Target, protein K3 from Chordopoxvirinae: MLAFCYSLPNAGDVIKGRVYEKDYALYIYLFDYPHFEAILAESVKMHMDRYVEYRDKLVGKTVKVKVIRVDYTKGYIDVNYKRMCRHQ

Starting design, a 91-residue minibinder: SDEDEALEIVEQLGEVEEEDQARIRRLLRRRLRVAERMARRLAGQGTEGARRAAKAVEVLRRLLKSPRPIRFGQFFKVLVEMRRAVRAIRQ

Folding the sequences together gives this model.
């Protein structure tokens, strides 16, 4: 229903949103796609204590994410985190 | 230890298989029993440890009831939050 009424992002798109946490999972409120729920895939490459500290600091921040896939059955959008701030 | 088992599971979760979900759920069921004992022991104290233990029970029950695959970031957060609850209890 809703997927037919609203535009969806494409896999590979880099888009902005705000991080929020629900039941220990990280989600992204996507500014340009507010009707769909974005779930952070969360790829862990560090010890769990450091990872949890890192992800907890993201809550409430505006970030860029890359769309991995769109699940039309459930209306989920899977995204990966991309760095918001770059120091070059 | 449970932390070593968790790290082994994470390193193997490049593509999540049903067997990996079953292993994660068994470990989380053990964690839920611990969290429930802590929450019961601390009920009514109004402490940070009591708050964290109660939250852990609530989240773990919802995760284990859901048919959705548990994400390993959630798994890590459970482990860390339970450790934080224990630390807050010991003060």
């Amino acid at each position: 229903m809703l997927a037919f009424c609203y535009s969806l992002p494409n896999a590979g798109d880099v888009i902005k949103g705000r991080v929020y946490e629900k039941d220990y999972a990280l989600y992204i409120y996507l500014f340009d796609y507010p009707h769909f729920e974005a779930i952070l895939a969360e790829s862990v490459k560090m010890h769990m204590d450091r990872y949890v500290e890192y992800r907890d600091k993201l809550v409430g921040k505006t970030v860029k994410v890359k769309v991995i896939r769109v699940d039309y059955t459930k209306g989920y959008i899977d995204v990966n985190y991309k760095r918001m701030c770059r120091h070059q | 230890s449970d932390e070593d088992e968790a790290l082994e599971i994470v390193e193997q979760l490049g593509e999540v298989e049903e067997e990996d979900q079953a292993r994660i759920r068994r470990l989380l069921r053990r964690r839920l029993r611990v969290a429930e004992r802590m929450a019961r022991r601390l009920a009514g104290q109004g402490t940070e440890g009591a708050r964290r233990a109660a939250k852990a029970v609530e989240v773990l029950r919802r995760l284990l009831k859901s048919p959705r695959p548990i994400r390993f970031g959630q798994f890590f957060k459970v482990l860390v939050e339970m450790r934080r609850a224990v630390r807050a209890i010991r003060q």

The site on K3 combined a loop bearing Asp23 and Tyr24, a helical surface running from Met48 to Asp56, and strand residues including Ile39, Tyr76 and Asp78. The binder lay across it mainly through helix 4, with helix 3 beside the target loop and its own connecting loop against the strands. All structures and effects here were computed by prediction, and none was measured. Each round made replacements in the best binder so far, called the parent.

Round 1 changed lysine 77 to leucine and valine 78 to alanine. The predicted effect was negative. Leu77 still touched target Tyr24 and reached target Arg55, but could not keep the lysine's salt bridges to target Glu21 and Asp56. Ala78 lost the valine's contact with that tyrosine, and the binder shifted. Either replacement could have been responsible.

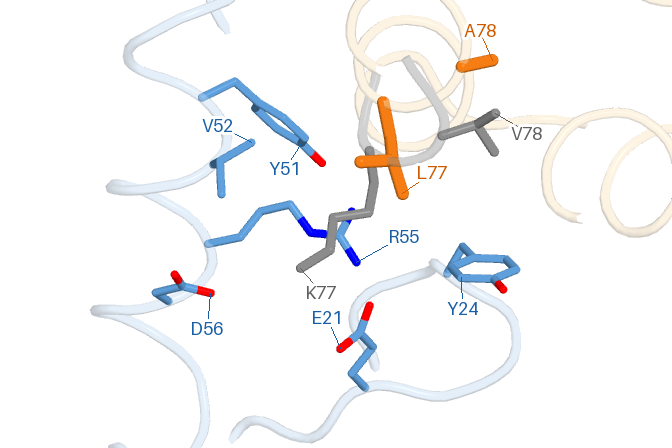
Lysine 77 to leucine and valine 78 to alanine near target Glu21, Tyr24 and Asp56, with old side chains gray, new ones orange and target residues blue. The close-ups each come from a single predicted structure, whose polar contacts are dashed; the discussion ignores those that don't recur across predictions.

Round 2 paired phenylalanine 76 to leucine with glutamate 81 to alanine, for a strongly negative predicted effect. Phe76 had rested against target Val44 and Met48, while Glu81 touched target Tyr24 near the like-charged Asp56. The variant could not be placed reliably, so any relief of repulsion apparently failed to compensate.

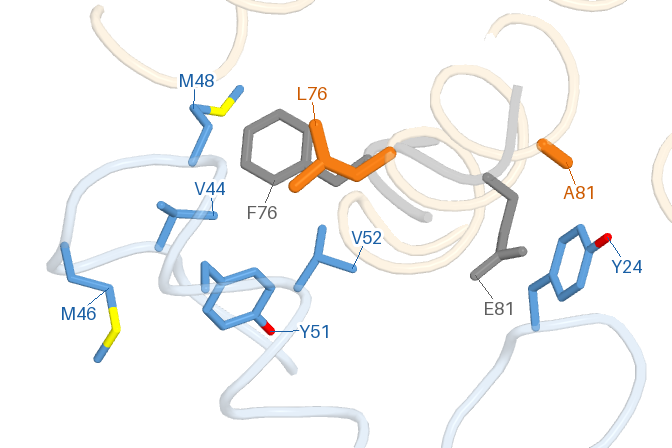
Phenylalanine 76 to leucine and glutamate 81 to alanine near target Tyr24, Val44 and Met48.

In round 3, glutamine 74 to methionine and lysine 77 to leucine had a strongly negative predicted effect. Together they removed a hydrogen bond to the backbone of target Asp23 and the lysine's salt bridges. No dependable arrangement emerged to show what the nonpolar substitutes did.

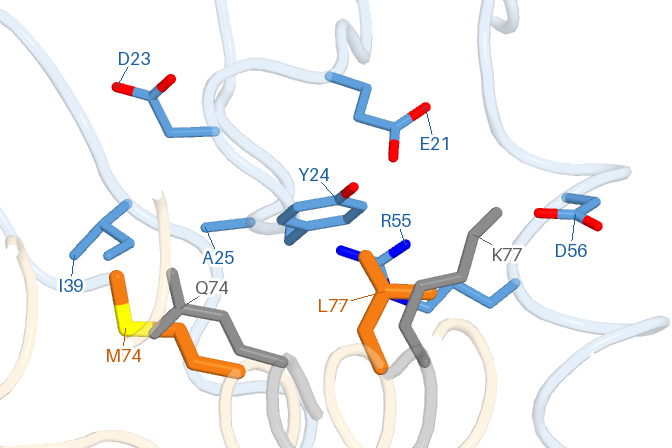
Glutamine 74 to methionine and lysine 77 to leucine near target Glu21, Asp23 and Asp56.

Round 4 changed lysine 77 to alanine, and the predicted effect was strongly positive. Despite losing the salt bridges, Ala77 nestled against target Tyr24 and Tyr51. The binder resettled, with its Ala56 backbone hydrogen-bonding to target Tyr24 and its Arg68 to the backbone of target Glu37 and Ile77. A small side chain probably allowed a fit worth more than the charge pairs. This variant became the parent.

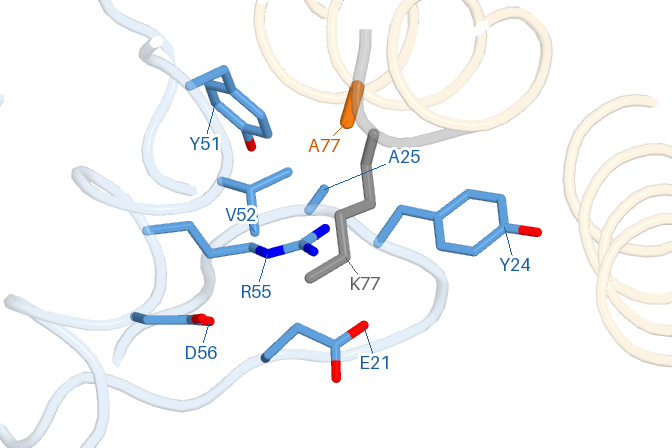
Lysine 77 to alanine beside target Tyr24 and Tyr51.

Round 5 tried phenylalanine 76 to isoleucine, with a strongly negative predicted effect. The ring had spanned target Met48 and Tyr51, whereas isoleucine reached only the tyrosine. Hydrophobicity alone seemed insufficient without the ring's breadth.

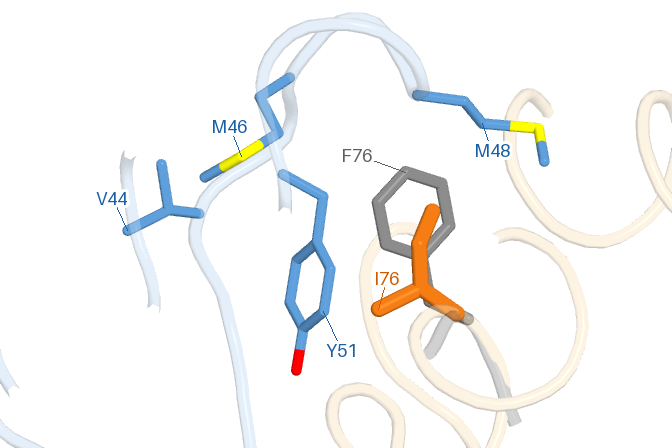
Phenylalanine 76 to isoleucine beside target Met48 and Tyr51.

For glycine 73 to alanine in round 6, the predicted effect was essentially neutral. Glycine had grazed target Ala25 and Tyr51, and alanine only brushed target Ala25, Leu40 and Glu42. There appeared to be room for a methyl group but little reward, and the parent was kept.

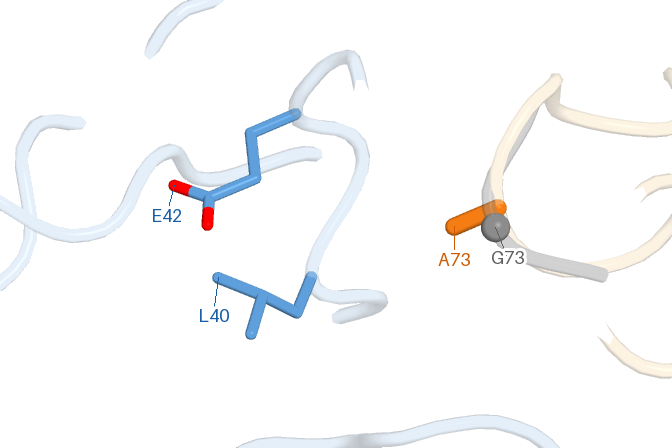
Glycine 73 to alanine near target Leu40 and Glu42.

Round 7 changed arginine 71 to proline. Its predicted effect was strongly negative. In the loop before helix 4, proline touched target Ile39 and Tyr76 but gave up the salt bridge to target Asp78. The binder moved, and its Arg68 lost its hydrogen bonds to the target backbone. Both lost charge and a stiffer loop may have mattered.

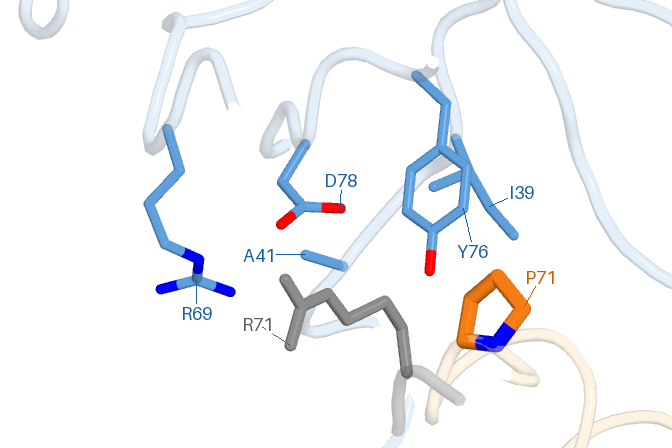
Arginine 71 to proline near target Ile39, Tyr76 and Asp78.

Round 8 combined valine 78 to leucine with leucine 79 to isoleucine, and the predicted effect was strongly negative. Glancing contacts with target Tyr24 and Met48, respectively, became fuller. However, the binder shifted, separating its Phe76 from target Met48 and breaking its Ala56 hydrogen bond. Extra packing at the edge may have displaced more useful contacts.

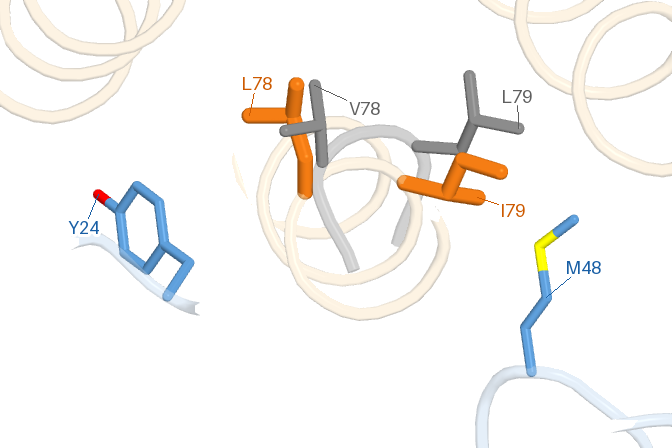
Valine 78 to leucine and leucine 79 to isoleucine beside target Tyr24 and Met48.

Valine 59 to glutamate and alanine 77 to isoleucine followed in round 9, with a large negative predicted effect. Val59 had lain against target Asp23 and Tyr24, and Ala77 against target Tyr24 and Tyr51. The new placement was uncertain, leaving repulsion from the aspartate and crowding at the tyrosines as plausible explanations.

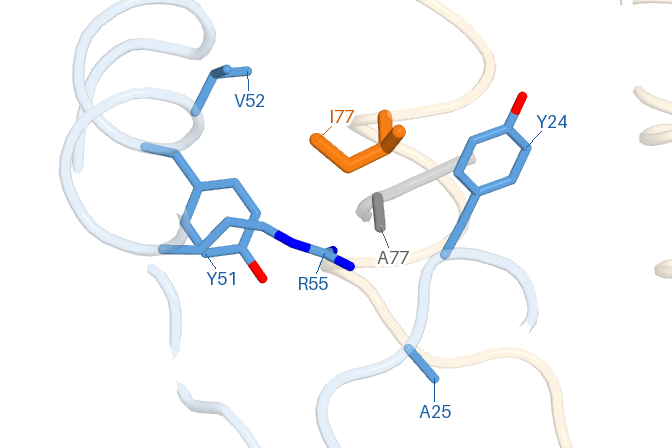
Alanine 77 to isoleucine beside target Tyr24 and Tyr51.

Round 10 changed phenylalanine 72 to serine and valine 80 to proline. The predicted effect was strongly negative. Position 72 traded contact with target Ser43 for a hydrogen bond to the backbone of target Glu42, and Pro80 kept target Met48 and Tyr51 while adding Val52. These contacts explained little, although binder Ala56 lost its hydrogen bond and proline may have strained helix 4.

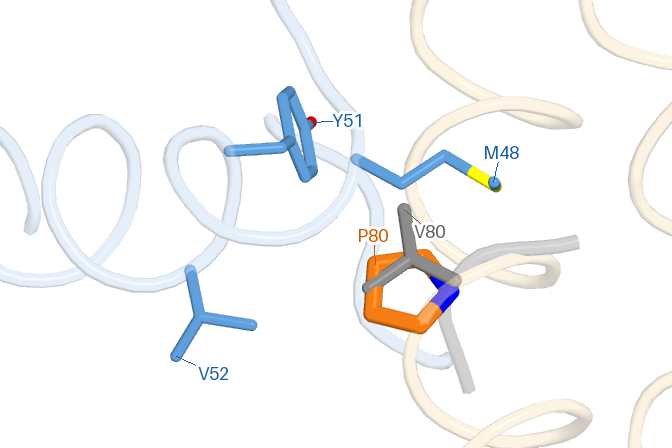
Valine 80 to proline near target Met48, Tyr51 and Val52.

In round 11, lysine 55 to methionine produced a strongly negative predicted effect. Lys55 in helix 3 had leaned on target Tyr24, and the variant had no reliable placement. Methionine can also lie against a ring, so that contact did not explain the result.

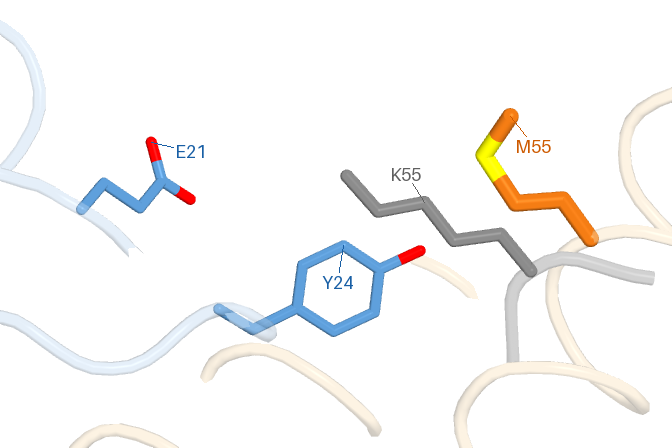
Lysine 55 to methionine near target Glu21 and Tyr24.

Round 12 joined valine 59 to isoleucine with arginine 71 to lysine; the predicted effect was strongly negative. The complex could not be modelled with confidence. Isoleucine may have crowded target Asp23 and Tyr24, or lysine, despite its charge, may have lacked arginine's geometry for pairing with target Asp78.

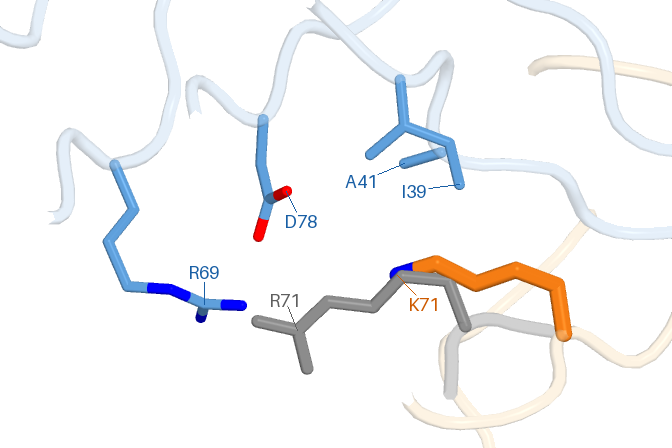
Arginine 71 to lysine near target Ile39, Arg69 and Asp78.

Round 13 brought proline 67 to glutamate and arginine 71 to aspartate, with a strongly negative predicted effect. Pro67 had only skimmed target Lys74 and Tyr76, but may have shaped the binder loop. Aspartate put a negative charge where arginine had paired with target Asp78, suggesting repulsion, though the variant's position was too uncertain to confirm it.

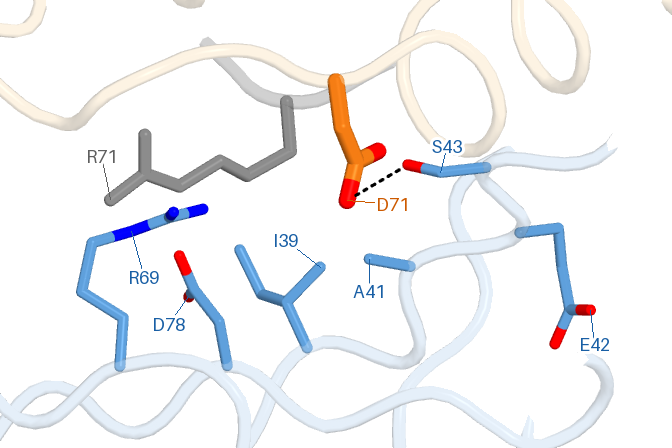
Arginine 71 to aspartate near target Arg69 and Asp78.

For glutamine 74 to arginine in round 14, the predicted effect was strongly negative. Arginine retained the contact with target Ala25 and the hydrogen bond to target Tyr27, but lost target Ile39. The shorter, neutral amide probably suited this partly nonpolar spot better.

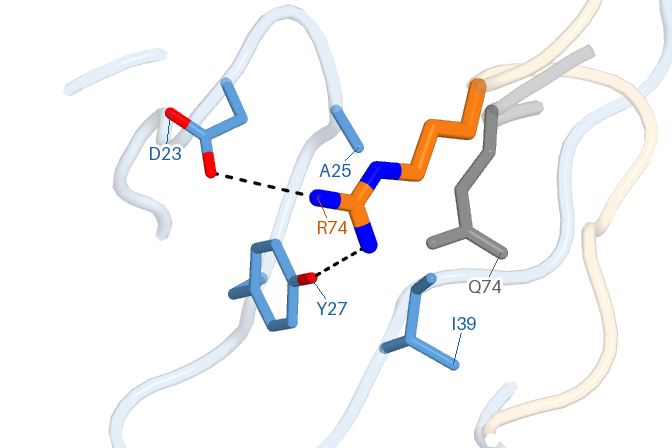
Glutamine 74 to arginine among target Ala25, Tyr27 and Ile39.

Round 15 changed arginine 68 to histidine and glutamate 81 to histidine, giving a large negative predicted effect. Arg68 had bonded to the target backbone and paired with target Asp78, while Glu81 paired with target Arg55. Mostly neutral histidines would be unlikely to reproduce these links, and no trustworthy arrangement was found.

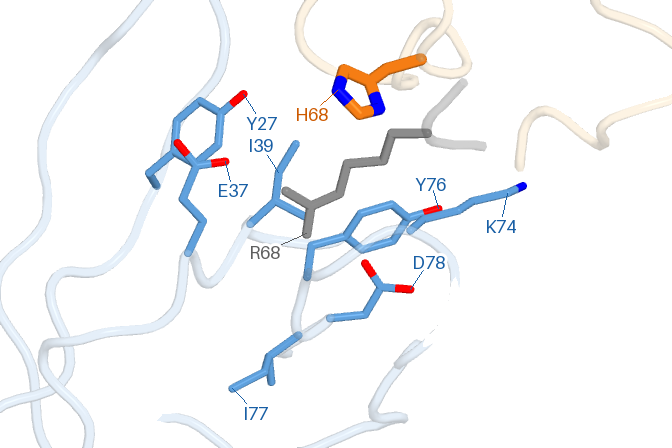
Arginine 68 to histidine near target Glu37, Ile77 and Asp78.

Round 16 combined phenylalanine 72 to alanine with glycine 73 to alanine. The predicted effect was positive. Ala72 kept the contact with target Ser43, Ala73 lightly met the target stretch from Leu40 to Val44, and binder Glu3 and Leu7 reached target Met48, although binder Arg68 lost its salt bridge. Since Ala73 alone had been neutral, the gain probably came from Ala72 or the pairing, perhaps through a steadier helix. This variant became the parent.

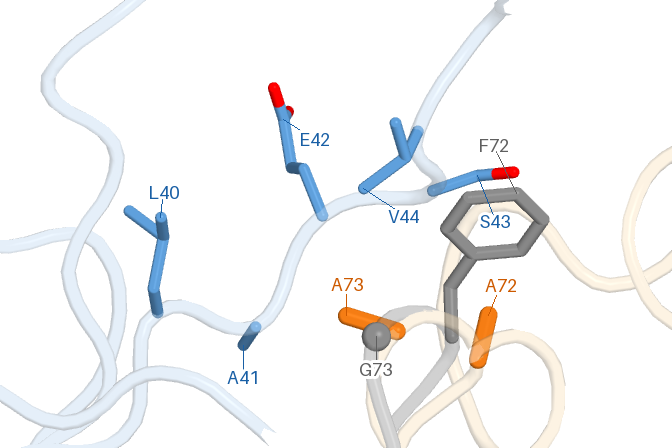
Phenylalanine 72 to alanine and glycine 73 to alanine near target Glu42, Ser43 and Val44.

In round 17, leucine 79 to arginine and arginine 83 to lysine had a negative predicted effect. Position 79 lost its faint contact with target Met48, and Lys83 did not keep the salt bridge to target Asp49. Binder Glu3 and Leu7 also withdrew from the methionine.

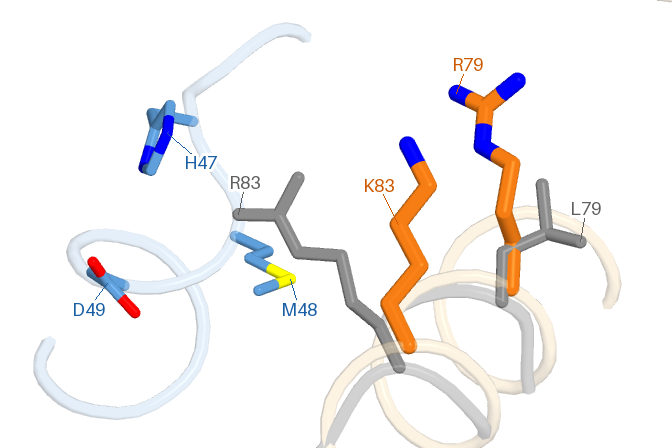
Leucine 79 to arginine and arginine 83 to lysine near target Met48 and Asp49.

Round 18 tested leucine 79 to arginine alone, and the predicted effect was negative. Arg79 lay against target Met48 more fully than leucine had, but binder Glu3 and Leu7 again lost that residue. A long, charged side chain may have disturbed the packing around the methionine, which could also account for round 17.

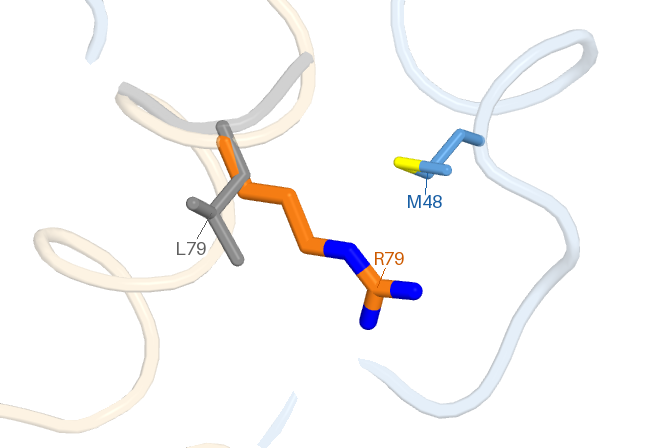
Leucine 79 to arginine beside target Met48.

The best design came from round 16. It carried alanines at positions 72, 73 and 77 and ranked far above the start, with a confidently predicted interface.

Final design: SDEDEALEIVEQLGEVEEEDQARIRRLLRRRLRVAERMARRLAGQGTEGARRAAKAVEVLRRLLKSPRPIRAAQFFAVLVEMRRAVRAIRQ

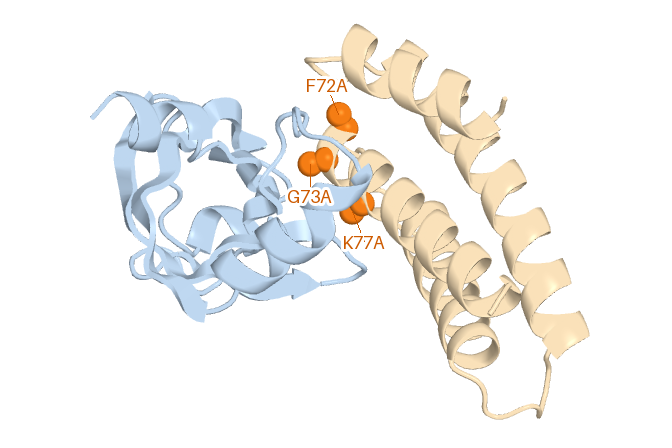
The whole final complex, with the target pale blue, the binder pale orange and side chains that differ from the start as orange spheres.

Against K3, the predictions favored a small side chain at binder position 77, beside target Tyr24 and Tyr51, and a broad aromatic ring at 76, across target Met48 and Tyr51. They preferred glutamine at 74 near target Tyr27 and Ile39, arginine at 71 facing target Asp78, lysine at 55, leucine at 79 and paired alanines at 72 and 73. Binder Val59 and Val80 supplied nonpolar contacts, and Arg68, Glu81 and Arg83 polar links, though none was varied alone. The predictions argued against proline in the contacting loop, arginine at 74 or 79 and, less directly, bulk at 77 or extra edge packing that moved the binder off its central contacts.